# Mutating a minibinder against an Alistipes FMN reductase-like protein

The target is the NADPH-dependent FMN reductase-like domain-containing protein from Alistipes.

Target sequence: MKKILVISSNPRRDDNSDTLCARFRAGAAEAGHEVAEVLLGDLRIDPCLGCGNCSVEGGVCPLQDDMAHLASRMVGSEVIVLDTTPRACAMGGPMKNFIDRCCGCRHEIRAKEFCILLTAAGRDVWQAERTVNRLRGFVGSFDSSPLKGIVCDAARRPGASGSEQPLQEACELGRSC

Starting binder: GNDDDDEYILTMKYRANGELVVLSPRLGPDEASTQEEALEYFKRFMRRKGVTEYELLRLRLERV

Co-folded model of the target and the binder:
Amino acid sequence: MKKILVISSNPRRDDNSDTLCARFRAGAAEAGHEVAEVLLGDLRIDPCLGCGNCSVEGGVCPLQDDMAHLASRMVGSEVIVLDTTPRACAMGGPMKNFIDRCCGCRHEIRAKEFCILLTAAGRDVWQAERTVNRLRGFVGSFDSSPLKGIVCDAARRPGASGSEQPLQEACELGRSC
Amino acid sequence: GNDDDDEYILTMKYRANGELVVLSPRLGPDEASTQEEALEYFKRFMRRKGVTEYELLRLRLERV
């Protein structure tokens, strides 16, 4: 049994069991893991100020919002899952804010396993691969924190059901944690 | 439907450097207009990745 924290930028978790995140969580629960989910849309995480205060010795982030509590939950977890649906070629606002704010807690988050669940509307395999590579780079910035797996459903049309193969693989990735 | 607008869905699974990757892109007509072209796309992609553990989970034509 592992403690798994799912950090999602998707606000519609309860309306659609036909998502990568829902299938991942179901697989992880079937394997007996403790699964918690955080919706970034429910949190106040302001954009990074770019001030650099967290990069100096003894410095702390001046923003007093939900990021400190989220970072504490990440430290207490063994597996961290990033679930996001970027629009076009860009990371959505809440996920981007979260990623940028991790500079303030990066050294405290180590020795984790990461998984990435990506639902993208791009047609171009190069666009999907670039998004995956950006997220892989972010995960790689955490010490001793390997990326276990990535499931990217780049074929999904807006409003359509997800493809069953990526959904099944997300479930298996959750089970195998 | 309009056959010129139909698109192939390619679901690929591979492992690189201990990471599992499942990638399910949509191929437009410029990338593949026949099943043979979509299969060639998959082979070229895997050759570029340089991986030895891979599989094609599904290749299907989706009508628009």

All structures and effects on binding are computed predictions, and none has been tested experimentally.

## F45Y and V64A

Together, F45Y and V64A give a predicted gain over the starting binder. F45, in the binder's helix, lies against target V125 and E129. Tyrosine keeps the V125 contact, adds target W126 and hydrogen bonds to E129, plausibly a better partner for a carboxylate than a bare ring. At the binder's C terminus, alanine gives up the valine's glancing contact with target R157.

Elsewhere, binder E31 no longer sits near the like charge of target D124, and binder Y41 leaves V125. The new hydrogen bond is an attractive explanation, but neither mutation is tested alone. This variant becomes the parent.

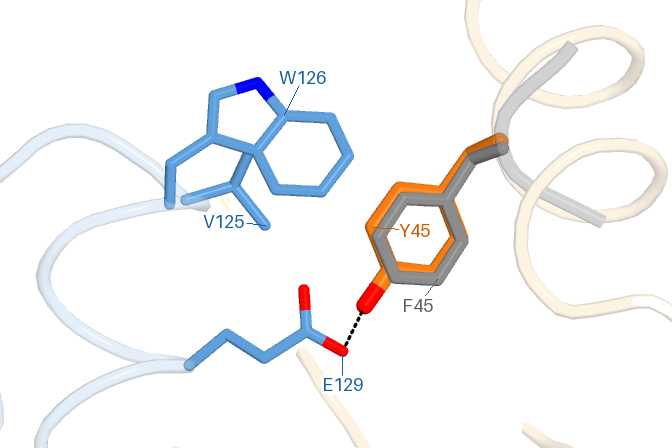
F45Y beside target V125, W126 and E129, with the old side chain in gray, the new one in orange and target residues in blue. These views use one predicted model apiece and draw its polar contacts as dashes; the description keeps to bonds found in a majority of the models.

## L23F

The predicted effect of L23F is neutral. In the binder's second strand, leucine and phenylalanine both rest on target V125 and C152, while neighboring binder S24 loses its contact with target P166. The larger ring appears to fit without finding anything new, and the parent keeps leucine.

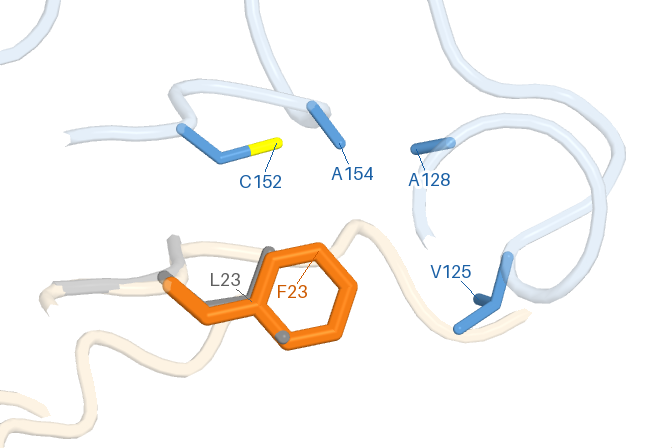
L23F with target V125, A128, C152 and A154.

## E19Y

E19Y is predicted to stabilize the complex. The glutamate, in the binder's second strand, touches target R136 and L147 and forms a salt bridge with R136. Tyrosine exchanges that bridge for a hydrogen bond to the same arginine and lies across target L147, K148 and I150. Broader packing with a polar link retained probably outweighs the lost charge pair.

Distant contacts also shift. Binder I9 now meets target G162 and S163, and binder R26 hydrogen bonds to the backbone of target S161. Binder T11, L57 and R58 lose their packing against target P166, E169 and Q165, respectively. E19Y is carried forward into the new parent.

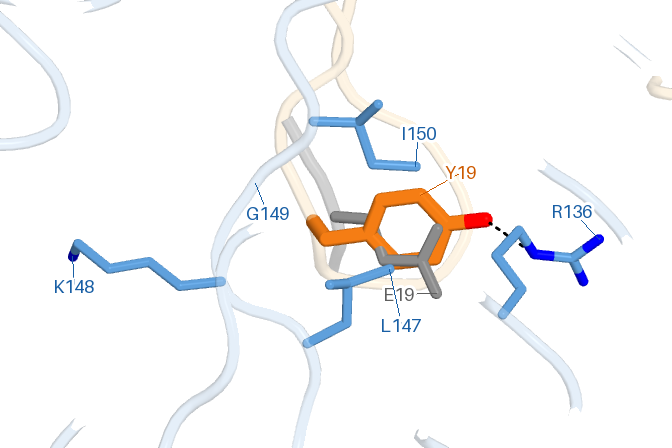
E19Y among target R136, L147, K148, G149 and I150.

## L20I

L20I leaves predicted binding about where it was. This second-strand residue hydrogen bonds through its backbone to the backbones of target K148 and I150, and isoleucine does the same. Main-chain pairing should depend little on which isomer supplies the side chain. The parent is unchanged.

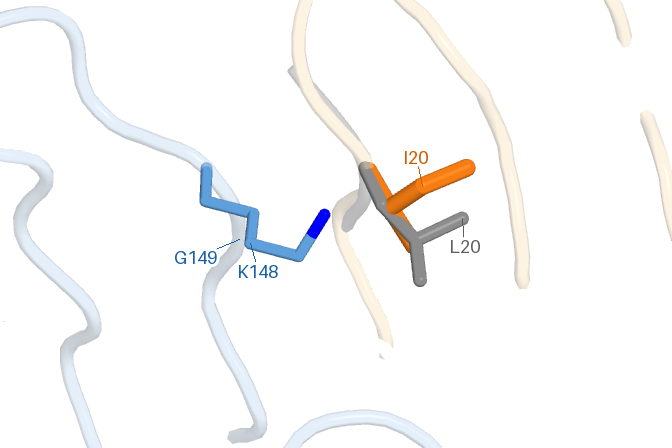
L20I next to target K148 and G149.

## K49R

K49R brings a predicted loss. In the parent, this lysine extends from the binder's helix to lie against target W126 and E129 and form a salt bridge with E129. Arginine has the same charge but holds no lasting contact with the target, suggesting that its longer side chain and broad guanidinium group suit the site poorly.

Binder I9 also leaves target G162 and S163, and binder R26 loses its bond to target S161. Added packing by binder Y45, L57 and R58 does not appear to compensate, so lysine stays.

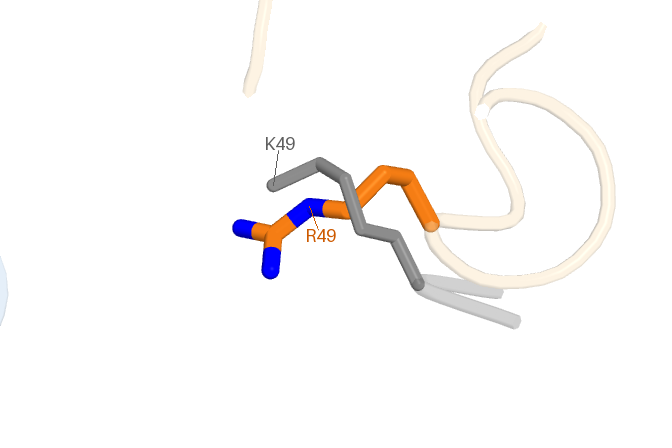
K49R with the old binder laid onto the new pose, where no target residue is near enough to be drawn.

## G28D

G28D produces no clear predicted gain or loss. The glycine, in a binder loop, has no regular partner on the target, whereas aspartate forms a salt bridge with target R123. A charge pair on a loop may barely repay the cost of shedding water and restricting motion. The mutation is not kept.

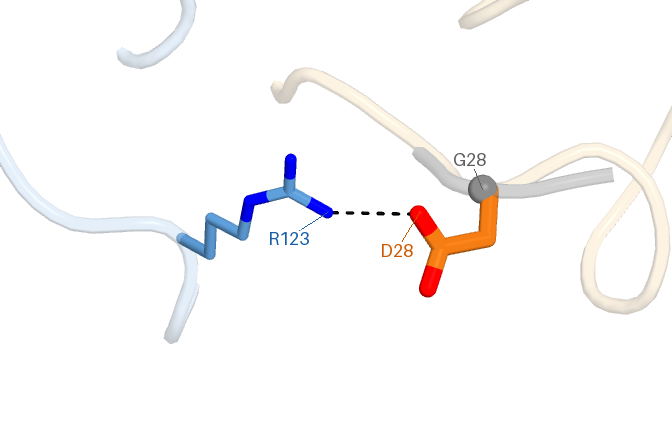
G28D and target R123.

## R58S

With R58S, the modeled complex is about as stable as before. In the parent, R58 reaches from the binder's third strand to form a salt bridge with target E169, and the short serine loses contact altogether. That bridge seems dispensable, perhaps because binder K13 also pairs with E169. The parent retains arginine.

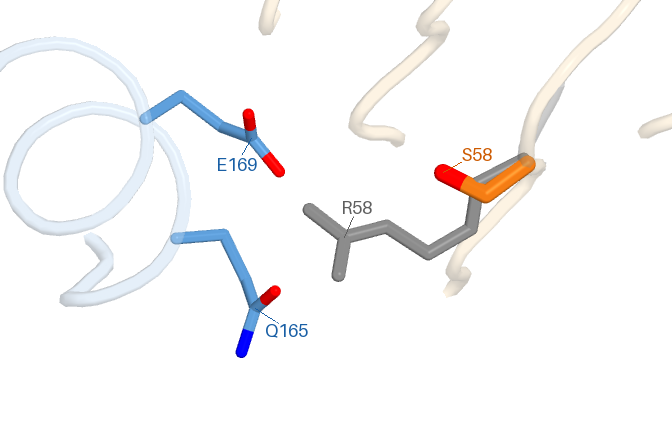
R58S with target Q165 and E169.

## L20A

L20A is predicted to be neutral. Of the leucine's backbone pairing with target K148 and I150, alanine preserves only the I150 part, while binder V21 gains contact with I150. Taken with L20I, this suggests that side-chain bulk matters little at this strand position. L20 remains in the parent.

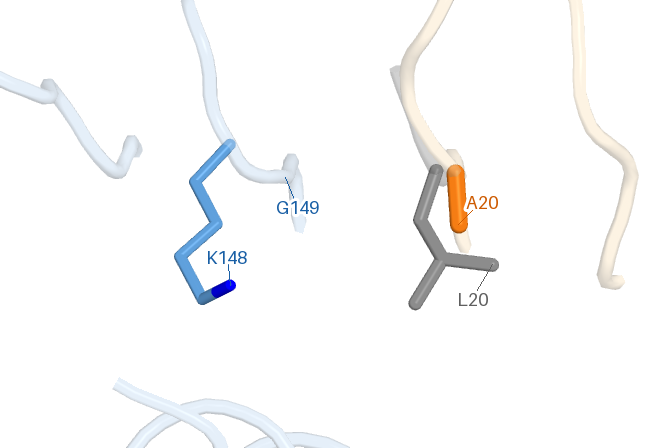
L20A alongside target K148 and G149.

## R26M

R26M makes little difference to predicted binding. The arginine, in the binder's second strand, rests on target A155 and hydrogen bonds to the backbones of A155 and S161, but it also sits near the positive charge of target R157. Methionine gives up the hydrogen bonds, removes the repulsion and packs against both A155 and R157. These changes may roughly cancel, and the parent stands.

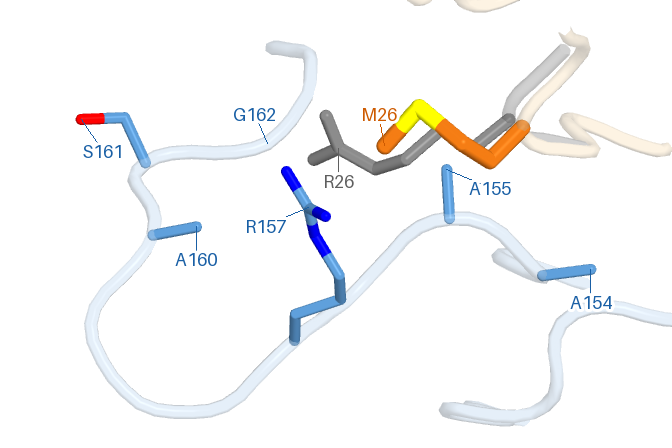
R26M amid target A154, A155, R157, A160, S161 and G162.

## Y45D and R48L

Combining Y45D with R48L is predicted to destabilize the complex severely. Both lie in the binder's helix. Aspartate removes the tyrosine's packing against target V125 and W126, and replaces its hydrogen bond to target E129 with a nearby like charge. Leucine fails to maintain the arginine's contact with W126.

Binder L23 also comes off V125, and binder I9 off target G162 and S163, although the binder's third strand picks up contacts, including a salt bridge from E62 to target R157. Lost packing and charge repulsion are likely causes, but the damage cannot be divided between the mutations. Neither is carried forward.

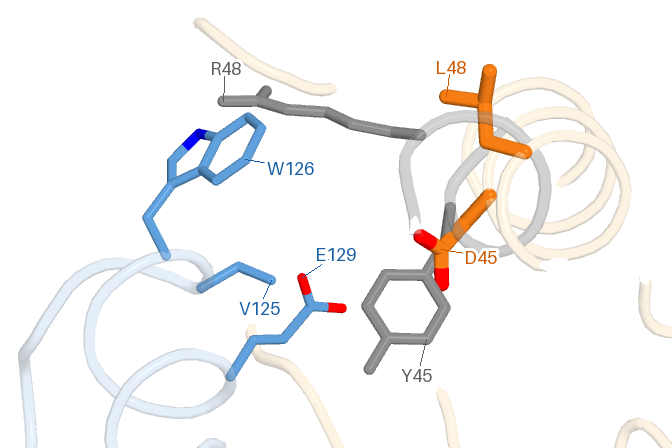
Y45D and R48L with target V125, W126 and E129.

## K49Y

The predicted effect of K49Y is strongly negative. From the binder's helix, tyrosine still touches target E129 and hydrogen bonds to it, but the lysine's salt bridge and its contact with target W126 are gone. Binder L23 again loses target V125, and binder I9 loses target G162 and S163. A neutral hydroxyl seems a poor substitute for a charged amine here, and the parent keeps K49.

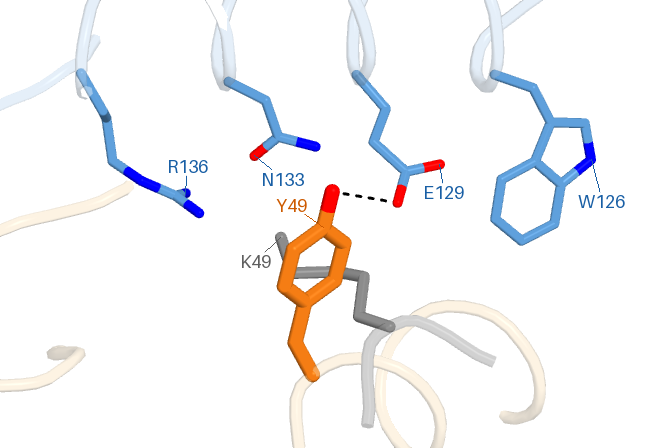
K49Y near target W126, E129, N133 and R136.

## K49F

K49F gives a large predicted loss. Phenylalanine lies against target W126 and E129, as lysine does, but cannot form the salt bridge. Binder Y41 gains contact with target V125 and a hydrogen bond to W126, while binder I9 and L23 lose the same contacts as in K49Y. Since position 49 keeps its packing partners, the result points to the charge pair as its important contribution. The variant is set aside.

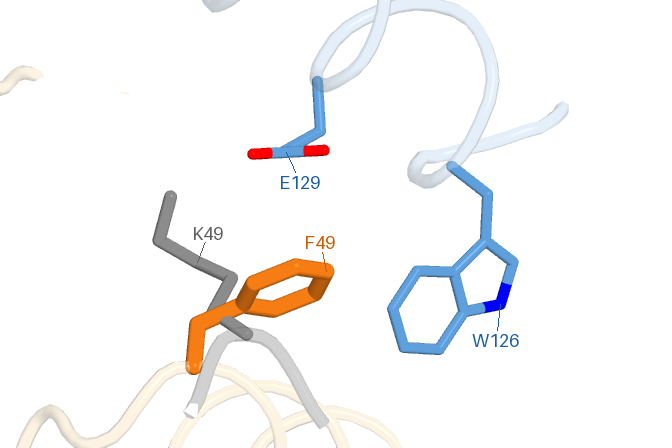
K49F against target W126 and E129.

## K49E

K49E is predicted to destabilize the complex greatly. Reversing the charge leaves this helix position without its hold on target W126 and E129, presumably because E129 repels the new carboxylate. Binder R48 takes over a salt bridge to E129, but that does not rescue the variant, which also loses the contacts of binder I9 and R26 with target residues S161 through S163.

Of the side chains tried at position 49, only lysine makes the salt bridge from that position, and it stays in the parent.

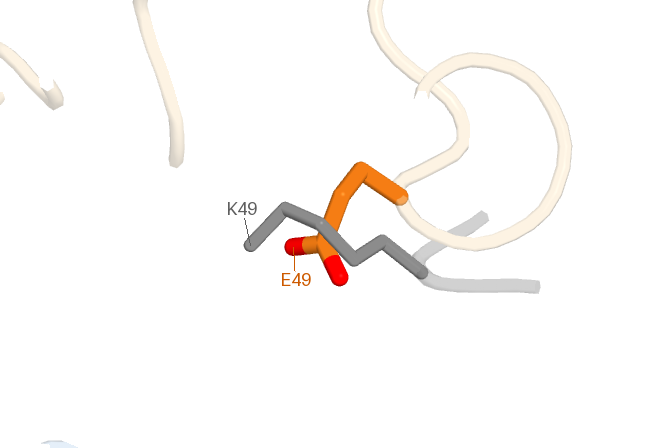
K49E with the old binder superimposed on the new pose and no target residue close enough to show.

## G28I

For G28I, the predicted effect is negligible. Where glycine makes no persistent contact, isoleucine only grazes target R123. Neither a charged nor a hydrophobic replacement has shifted the outcome, so this binder loop position appears peripheral. Glycine is retained.

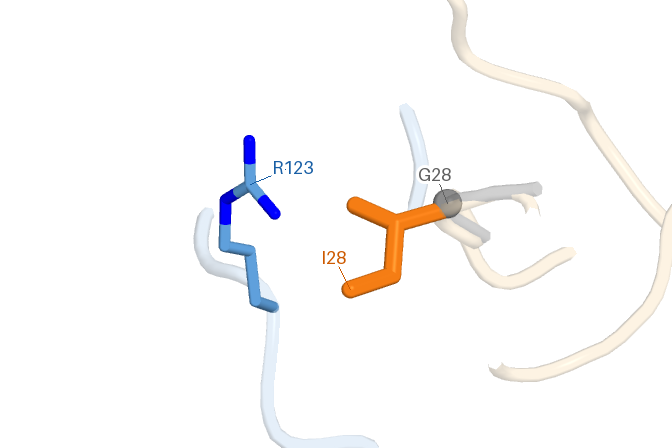
G28I beside target R123.

## E7D

E7D is predicted neither to stabilize nor to destabilize the complex appreciably. The glutamate, in the binder's N-terminal loop, forms salt bridges with target R123 and R157. The shorter aspartate keeps only R123, but binder D4 now pairs with both arginines. The acidic residues in this stretch seem able to cover for one another, and the mutation is not adopted.

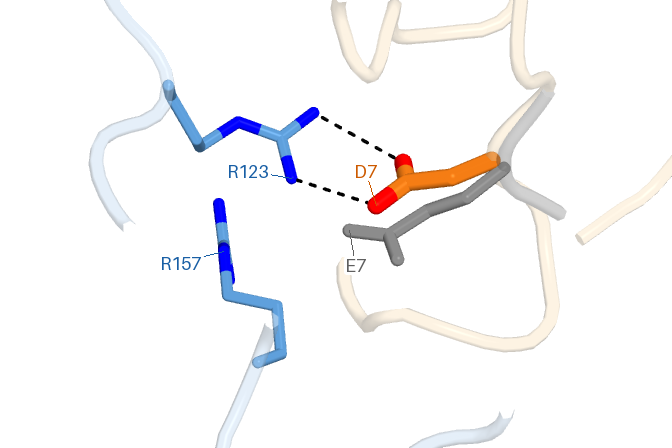
E7D with target R123 and R157.

## The design with E19Y, F45Y and V64A

The best design overall carries E19Y, F45Y and V64A. It shows a large predicted gain over the starting binder, and its interface is modeled with confidence.

Final sequence: GNDDDDEYILTMKYRANGYLVVLSPRLGPDEASTQEEALEYFKRYMRRKGVTEYELLRLRLERA

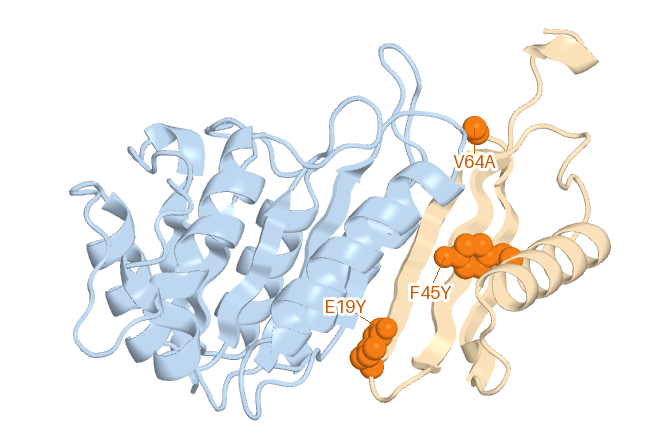
The whole final complex, with the target in pale blue, the binder in pale orange and the side chains changed by E19Y, F45Y and V64A as orange spheres.

## What this target wants from a binder

The predictions favor a binder that pairs a strand with the target's backbone and sets a helix against target V125, W126 and E129. Binder L20, V22 and S24 supply the main-chain pairing along target K148 to A155. Side-chain size seems flexible at binder position 20, and position 23 accepts either leucine or phenylalanine. At position 19, the models prefer tyrosine to glutamate, with a ring that covers target L147, K148 and I150 and a hydrogen bond to R136.

The binder's helix is the least forgiving region tested. The predictions favor lysine at 49, salt-bridged to target E129, and even arginine is a predicted loss there. Beside it, the favored arrangement has binder Y45 covering V125 and W126 while hydrogen bonding to E129, and binder R48 resting on W126, although these positions were changed only in paired mutations. The models argue against aromatic or acidic residues at 49, and against combining aspartate at 45 with leucine at 48.

Around this core, the changes tried at binder positions 7, 26, 28 and 58 have little predicted effect, even when they add or remove a salt bridge. A charge pair appears to count most where it sits within close packing, as binder K49 and target E129 do.